# Fitting a nanobody to a VOC domain protein

How does a binder grip a surface where charged side chains lie right beside oily ones? Covering the oily patches pays, but covering a charge costs its shell of water unless a partner takes the water's place. That was the problem posed by this site on a VOC domain-containing protein from [Clostridium] aminophilum.

Here is the target sequence: MKIIAFYPQIISKDAYSAIKLFEALGFQQFQDKNGSEAFAFYAIRMKDSNGFYVDVVEAERIPGNRDCTAIRMNTDDFDEAYQYLIGKGFLETRDFILNTPPCGKYAFLVSPSGFLIDLCQV

And here is the starting nanobody: QVQLVESGGGLVQAGGTLKLSCAASGSILSNSKVAWYRQAPGKQRELVASITPSGGTDYADSVKGRFTISKDNAENTLYLRMNSLKPEDTAVYYCKASLFTSGRAYFYWGQGTQVTVSS

Computed backbone of the complex, before any changes:
Amino acid sequence: MKIIAFYPQIISKDAYSAIKLFEALGFQQFQDKNGSEAFAFYAIRMKDSNGFYVDVVEAERIPGNRDCTAIRMNTDDFDEAYQYLIGKGFLETRDFILNTPPCGKYAFLVSPSGFLIDLCQV
Amino acid sequence: QVQLVESGGGLVQAGGTLKLSCAASGSILSNSKVAWYRQAPGKQRELVASITPSGGTDYADSVKGRFTISKDNAENTLYLRMNSLKPEDTAVYYCKASLFTSGRAYFYWGQGTQVTVSS
């Protein structure tokens, strides 16, 4: 397995406000015209002039009813990455309801200490 | 082009009721998350209520229990029923549609309708 995208993610019920804040920080919505860079189609990927990424995921439901952060982690082998992280004590959560349902393998995984990964097959 | 046009604003005394409407051109409301925002003088625009394509609703804590968002996909119209209005509800109310497709977000805004609640 390879990690082929790794950057911050904001999960919000109000993606517009989050996107506008990152635009004010110099980010723009980004799509690779050739589709060669890893992305999750349910997320809004943003890029700045230095090449840093953040993405924004709009959710209908979020645990605790407030914005949270996750690590965007895209992999070329979801099943291997998933089993590896489960073996390290990560637990899958289904507490998020996304506005744009994913089509493909993905999981929200909570670490033993409580941080969140959005793992996606690309 | 997509256009959103709000109506139903006005002057009302505290404790009163108003119903806002947002008429959309095209059939955008059935495929979009739609919402009401408001902006009071000197303040940032804030989310008031939203409804998803699947019908899920959400409300700001300050309006929960007093305001009701609804939509009519056949009439392509979004509504906000506002009960028990307070002076702090005074703001310009905006209709917004959010369309998310293939990793890109599109946002459409109305021009706003004024709501004034006198004490």
């Amino acid at each position: 397995m390879k990690i082929i995208a790794f950057y911050p993610q904001i999960i919000s019920k109000d993606a517009y406000s989050a996107i506008k804040l990152f635009e004010a920080l110099g980010f723009q919505q980004f799509q690779d015209k050739n589709g060669s860079e890893a992305f999750a189609f349910y997320a809004i990927r943003m890029k700045d002039s230095n090449g840093f990424y953040v993405d924004v995921v709009e959710a209908e439901r979020i645990p605790g009813n407030r914005d949270c952060t996750a690590i965007r982690m895209n992999t070329d082998d979801f099943d291997e990455a998933y089993q590896y992280l489960i073996g390290k004590g990560f637990l899958e959560t289904r507490d998020f309801i996304l506005n744009t349902p994913p089509c493909g393998k993905y999981a929200f995984l909570v670490s033993p200490s409580g941080f969140l990964i959005d793992l996606c097959q690309v | 082009q997509v256009q959103l046009v709000e109506s139903g604003g006005g002057l009302v005394q505290a404790g009163g009721t108003l119903k806002l409407s947002c008429a959309a051109s095209g059939s955008i409301l059935s495929n979009s998350k739609v919402a009401w925002y408001r902006q009071a003088p000197g303040k940032q625009r804030e989310l008031v209520a939203s409804i998803t394509p699947s019908g899920g609703t959400d409300y700001a804590d300050s309006v929960k229990g007093r305001f009701t968002i609804s939509k009519d996909n056949a009439e392509n119209t979004l509504y906000l029923r506002m009960n028990s209005l307070k002076p702090e509800d005074t703001a310009v109310y905006y209709c917004k549609a959010s369309l998310f497709t293939s990793g890109r977000a599109y946002f459409y805004w109305g021009q706003g309708t004024q709501v004034t609640v006198s004490s």

Every structure here, and every verdict on binding drawn from it, was computed rather than measured. Numbering runs sequentially along each chain and follows no antibody scheme.

At the start, the nanobody's K33 and D58 formed salt bridges with the target's E58 and K13, respectively. Its framework reached target D14 and Y16, while CDR3 lay across target I19, Q29, Q31 and I44. Each variant was made from, and compared with, the best design so far, which I'll call the template.

## D58P and G103S

The first variant, D58P in the framework with G103S in CDR3, was predicted to bind more weakly. Proline removed the charge that had paired with target K13, and serine added a side chain where glycine had made a backbone hydrogen bond with target F41. The variant could not be placed reliably on the target, so either change might have been responsible.

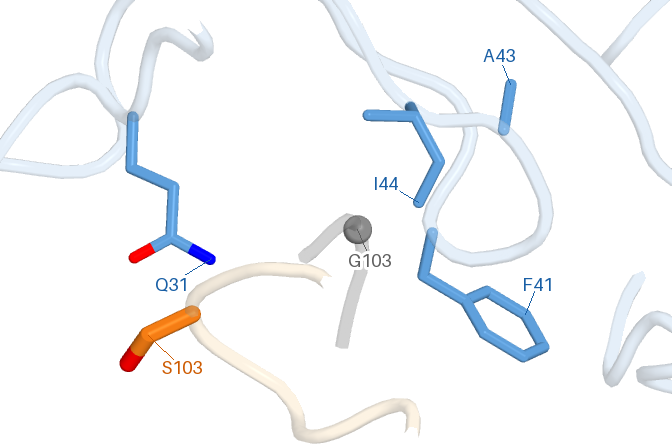
G103S is overlaid on the template's pose, with the old residue gray, the new one orange, and target Q31, F41, A43 and I44 blue. The close-ups each come from a single predicted structure, whose polar contacts are dashed; the text goes by what most predictions agree on, which may be fewer bonds.

## K96R and F107L

Two CDR3 substitutions, K96R and F107L, were expected to reduce affinity. Both original residues had rested against Y16 on a target helix, and F107 had also touched target I19. No trustworthy pose emerged, though losing an aromatic partner for that tyrosine was one plausible cost.

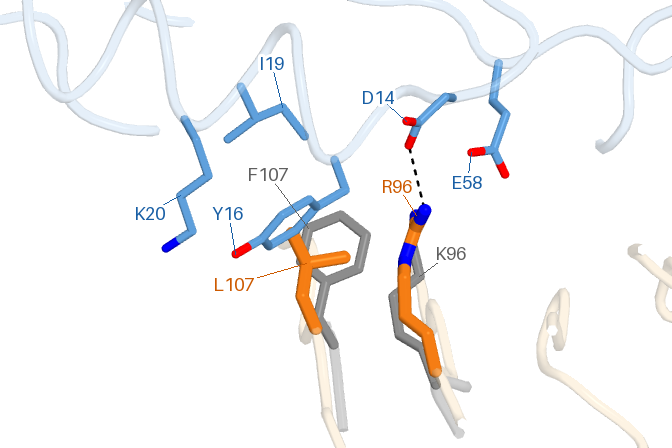
K96R and F107L appear beside target D14, Y16 and I19.

## T52I and G103S

The calculation disfavored T52I with G103S. In CDR2, T52 had leaned on target E60, but the new contacts were uncertain. G103S had now appeared in two disfavored variants, which cast suspicion on it without isolating it.

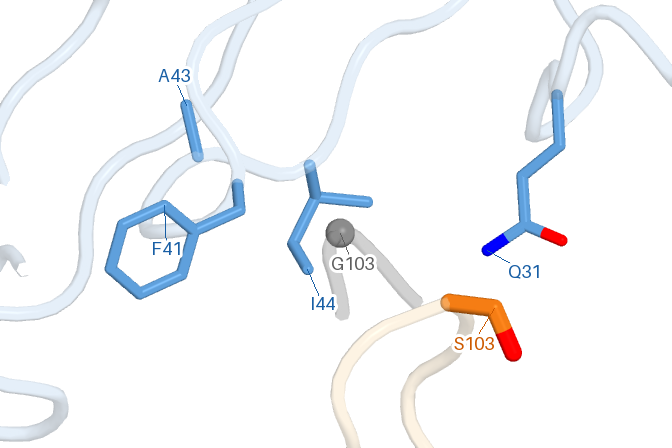
G103S is laid onto the template's pose near target Q31, F41 and I44.

## T52L, G103I and R104V

Together, T52L, G103I and R104V were predicted to diminish binding. The original residues had met target E60, F41 and Q29, respectively, and their replacements had no dependable placement. A branched side chain at 103 may have hindered the close approach of the two backbones.

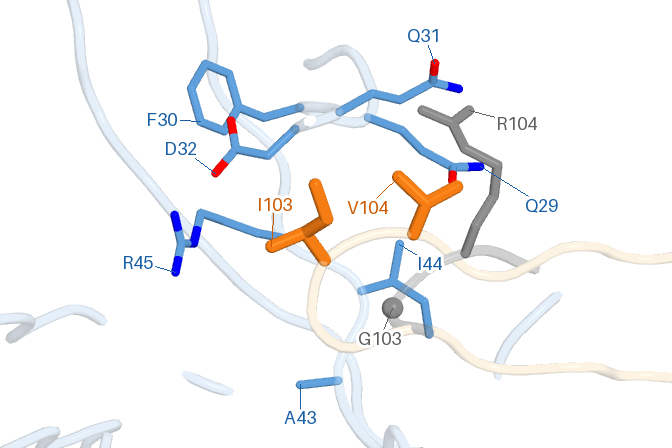
G103I and R104V are shown with target Q29, Q31, A43 and I44.

## F100A and A105P

With F100A and A105P, the nanobody was predicted to bind more weakly. Its F100 had covered target A15, I44 and E58, and the backbone of A105 had hydrogen-bonded to target Q29. Lacking a reliable pose, we can only infer that alanine left a gap or that proline, which has no amide hydrogen, disturbed the loop's bonding.

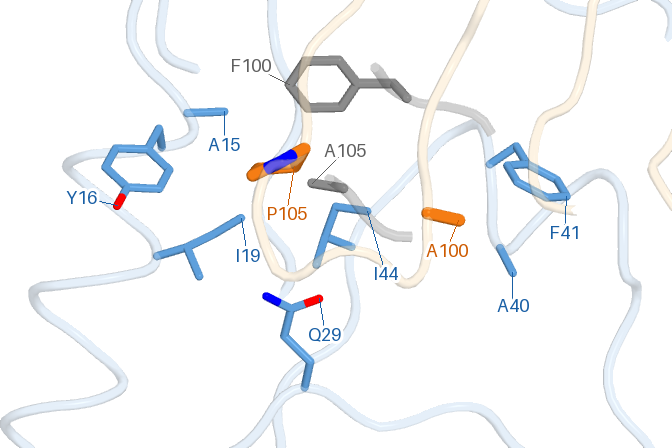
F100A and A105P are drawn among target A15, I19, Q29 and I44.

## R104N and A105I

R104N with A105I was expected to reduce affinity. Both positions had contacted target Q29, and A105 had also nestled against target I44. Isoleucine may have been too bulky there, but the modelled complex was too uncertain to tell.

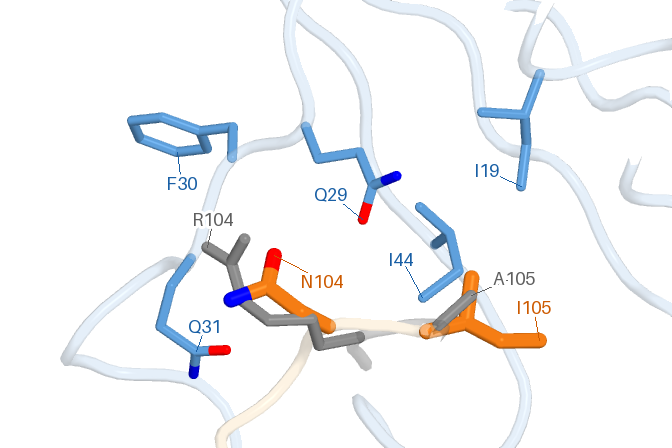
R104N and A105I appear with target Q29, Q31 and I44.

## F100Q and G103P

The combination of F100Q and G103P was disfavored by the calculation, and the starting design remained the template. Glutamine replaced the ring beside target I44 with a polar group, while proline constrained the backbone that had bonded to target F41. Either could have hurt, and no clear pose separated them.

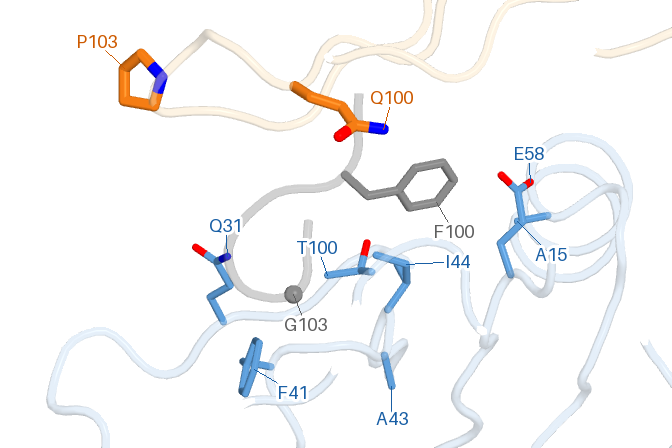
F100Q and G103P are overlaid on the template's pose beside target A15, F41, I44 and E58.

## T52F and R104L

T52F with R104L was predicted to bind far more tightly, and this variant became the template. F52 kept threonine's contact with target E60 and also reached N99, on a target loop. L104 settled against target Q31, whereas arginine had lain on Q29. The ring's broader reach offered one explanation and the less flexible leucine another, but neither was tested alone.

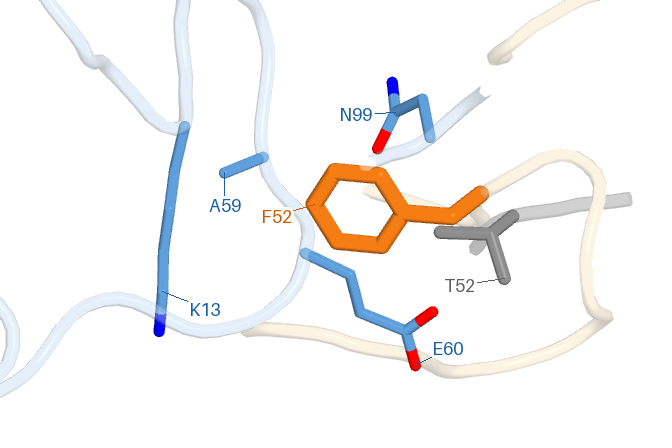
T52F is shown with target K13, A59, E60 and N99.

## S54R and T101V

S54R and T101V were expected to enhance affinity, and both were carried forward. In CDR2, S54 had hydrogen-bonded to target E60. The longer arginine instead lay against target I97 and bonded to the backbone of L98. Binder position 101 made no consistent contact before or after.

Around them, the interface adjusted. Binder F52 traded target N99 for K13 and A59, and the backbone of binder G56 bonded to target E60. Binder Y37 lost its bond to target D14, and F100 its contact with target A15. Anchoring the target loop may have outweighed those losses.

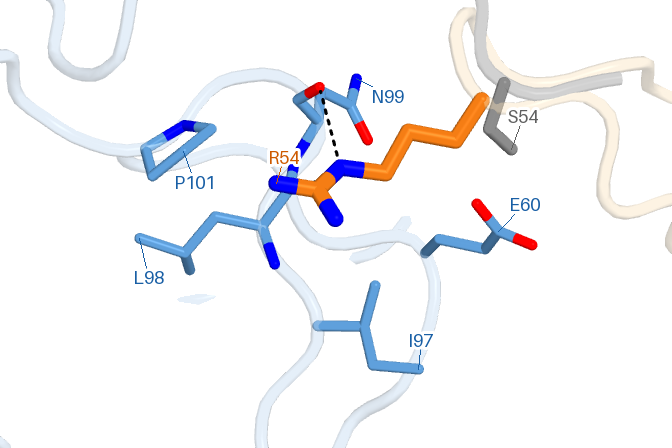
S54R appears alongside target E60, I97, L98 and N99.

## P53V, K96L and V101T

Next came P53V, K96L and V101T, which were predicted to boost binding and gave us a new template. Proline had only rested on target N99. Valine kept that contact and added a backbone hydrogen bond, perhaps because it restored an amide hydrogen. L96 sat against target Y16 as lysine had, but without a charge, and the restored T101 just grazed target F41.

Binder K33 also reached target N99, and Y37 regained its bond to target D14, although G56 lost its bond to target E60. No single substitution could claim the gain.

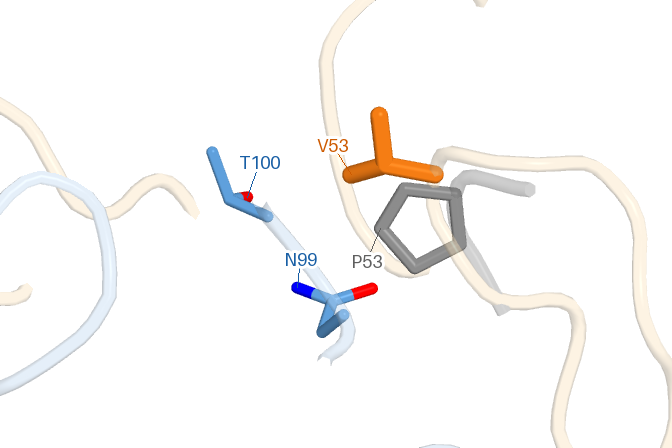
P53V is drawn next to target N99 and T100.

## K33W and A105Y

K33W with A105Y was predicted to be severely damaging. In CDR1, K33 had paired with target E58, bonded to the backbone of K13 and touched N99. Tryptophan could not supply that charge, and tyrosine demanded much more room than alanine beside target I44. Both explanations remained inferences, since no credible pose was found.

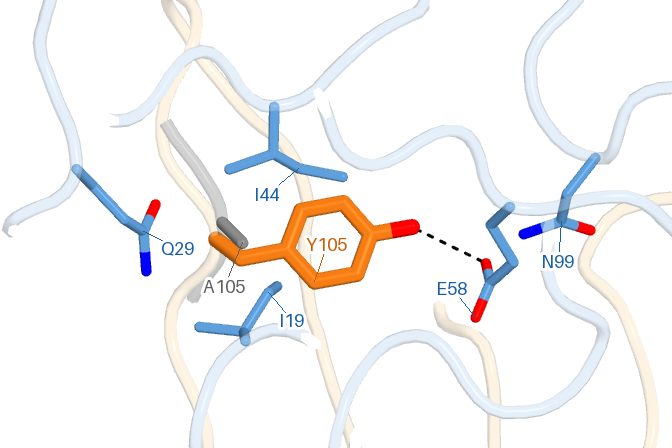
A105Y is shown with target I19, Q29 and I44.

## F52W, R54N and T101I

The variant carrying F52W, R54N and T101I was predicted to bind far more weakly. F52 had spanned target E58, A59, E60 and N99, but in a shifted pose tryptophan kept only E58. N54 lost the bond to target L98, and neither it nor I101 held a lasting contact. Perhaps the ring was too large, or asparagine too short.

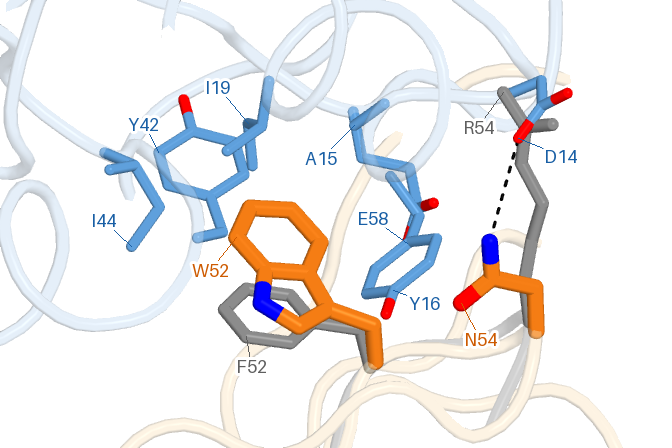
F52W and R54N appear near target Y16, I44 and E58, with the template laid onto the variant's pose.

## F100W and L104F

F100W and L104F were predicted to be tolerated, with essentially no change in binding, so the template stayed. W100 kept target I44 and E58 and added A15, Y42, A43 and V57, while F104 touched target Q29 as well as Q31. However, binder G103 lost its backbone hydrogen bond, which in this template went to target A40. That loss may have offset the extra packing.

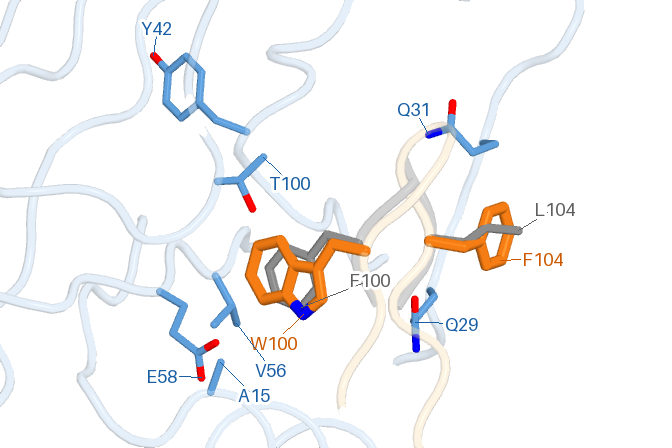
F100W and L104F are drawn among target A15, Q29, Q31, Y42 and E58.

## L104E and A105S

L104E with A105S was expected to reduce affinity sharply. Leucine had lain against target Q31 and alanine against target I44. The variant had no convincing pose, but its more polar side chains would presumably have been costlier to pull out of water.

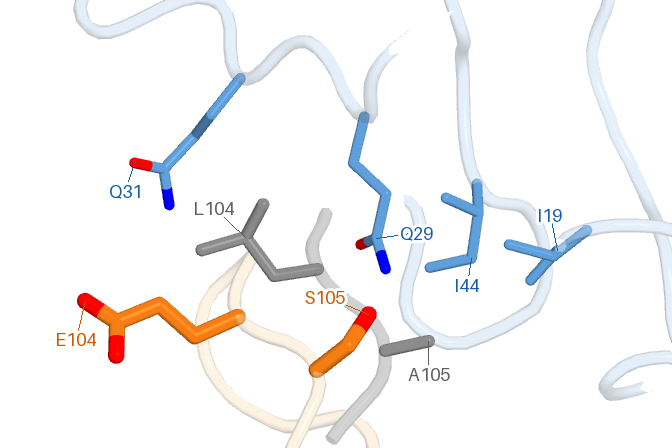
L104E and A105S are laid onto the template's pose beside target I19, Q29, Q31 and I44.

## F52L and A105L

The calculation strongly disfavored F52L with A105L. L52 held only target E60, and binder K33 and V53 both let go of target N99. L105 preserved alanine's contacts with target Q29 and I44, and L104 gained one with Q29. The losses therefore pointed toward the missing ring at 52, without proving it.

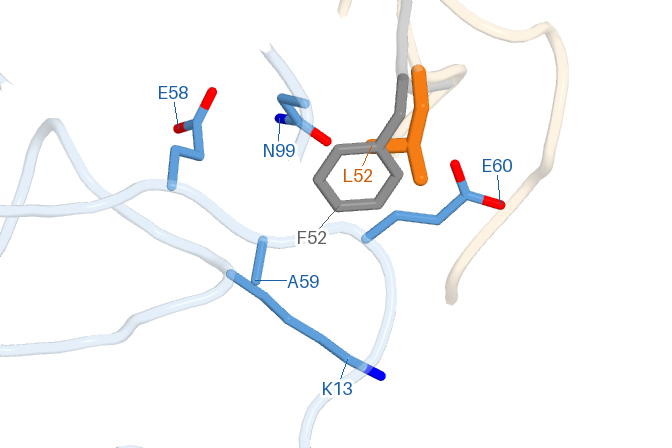
F52L is shown with target K13, E58, A59, E60 and N99.

## K33R and R54S

K33R and R54S were predicted to diminish binding greatly. Arginine kept the charge at 33 but may not have fitted lysine's place between target K13 and E58. Serine probably could not reach the backbone of target L98, although earlier templates had managed with it. That made K33R suspect, but there was no reliable pose to check.

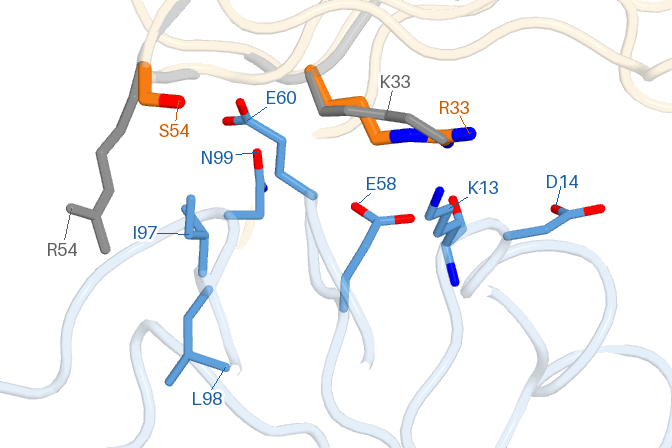
K33R and R54S are overlaid on the template's pose near target K13, E58, E60 and L98.

## D58L and L96F

D58L with L96F was predicted to be highly damaging. Binder D58 had paired with target K13, and L96 had rested on target Y16. The nanobody now sat differently, with L58 against target I19, Q29 and I44, and F96 against target P101. Losing the salt bridge, crowding the tyrosine, or both may have dislodged it.

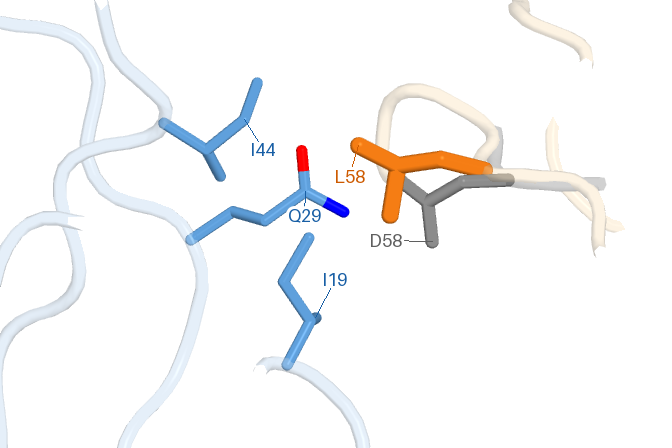
D58L appears with target I19, Q29 and I44, the template having been laid onto the variant's pose.

## What this target asked of a binder

The best design carried T52F, P53V, S54R, K96L and R104L. It had a confidently modelled interface and was predicted to bind far more tightly than the starting nanobody.

Here is its sequence: QVQLVESGGGLVQAGGTLKLSCAASGSILSNSKVAWYRQAPGKQRELVASIFVRGGTDYADSVKGRFTISKDNAENTLYLRMNSLKPEDTAVYYCLASLFTSGLAYFYWGQGTQVTVSS

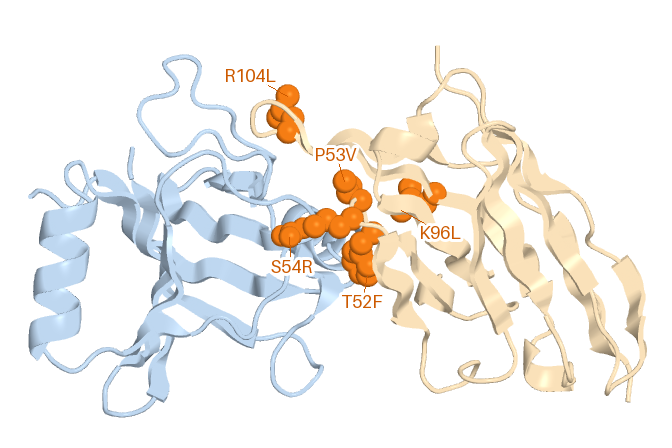
The whole final complex is shown with the target pale blue, the binder pale orange, and side chains that differ from the start as orange spheres.

So what should you take away? The predictions favored keeping the target's charges matched, with binder K33 against target E58 and binder D58 against target K13. In CDR2, they favored phenylalanine at 52 across target E58 to E60, with valine at 53 and arginine at 54 bonding to the target loop at N99 and L98. Around target Y16, they favored uncharged, largely hydrophobic cover from binder Y37, L96, F107 and W109.

Along the rest of CDR3, the preferred pattern was an aromatic ring at 100, glycine at 103, a nonpolar residue at 104 and a small alanine at 105. Variants that removed a salt bridge, replaced that glycine or alanine, or resized F52 were all disfavored, and extra bulk at 100 and 104 brought no predicted gain. Because the substitutions always came in groups, treat these as favored combinations whose individual parts remain untested.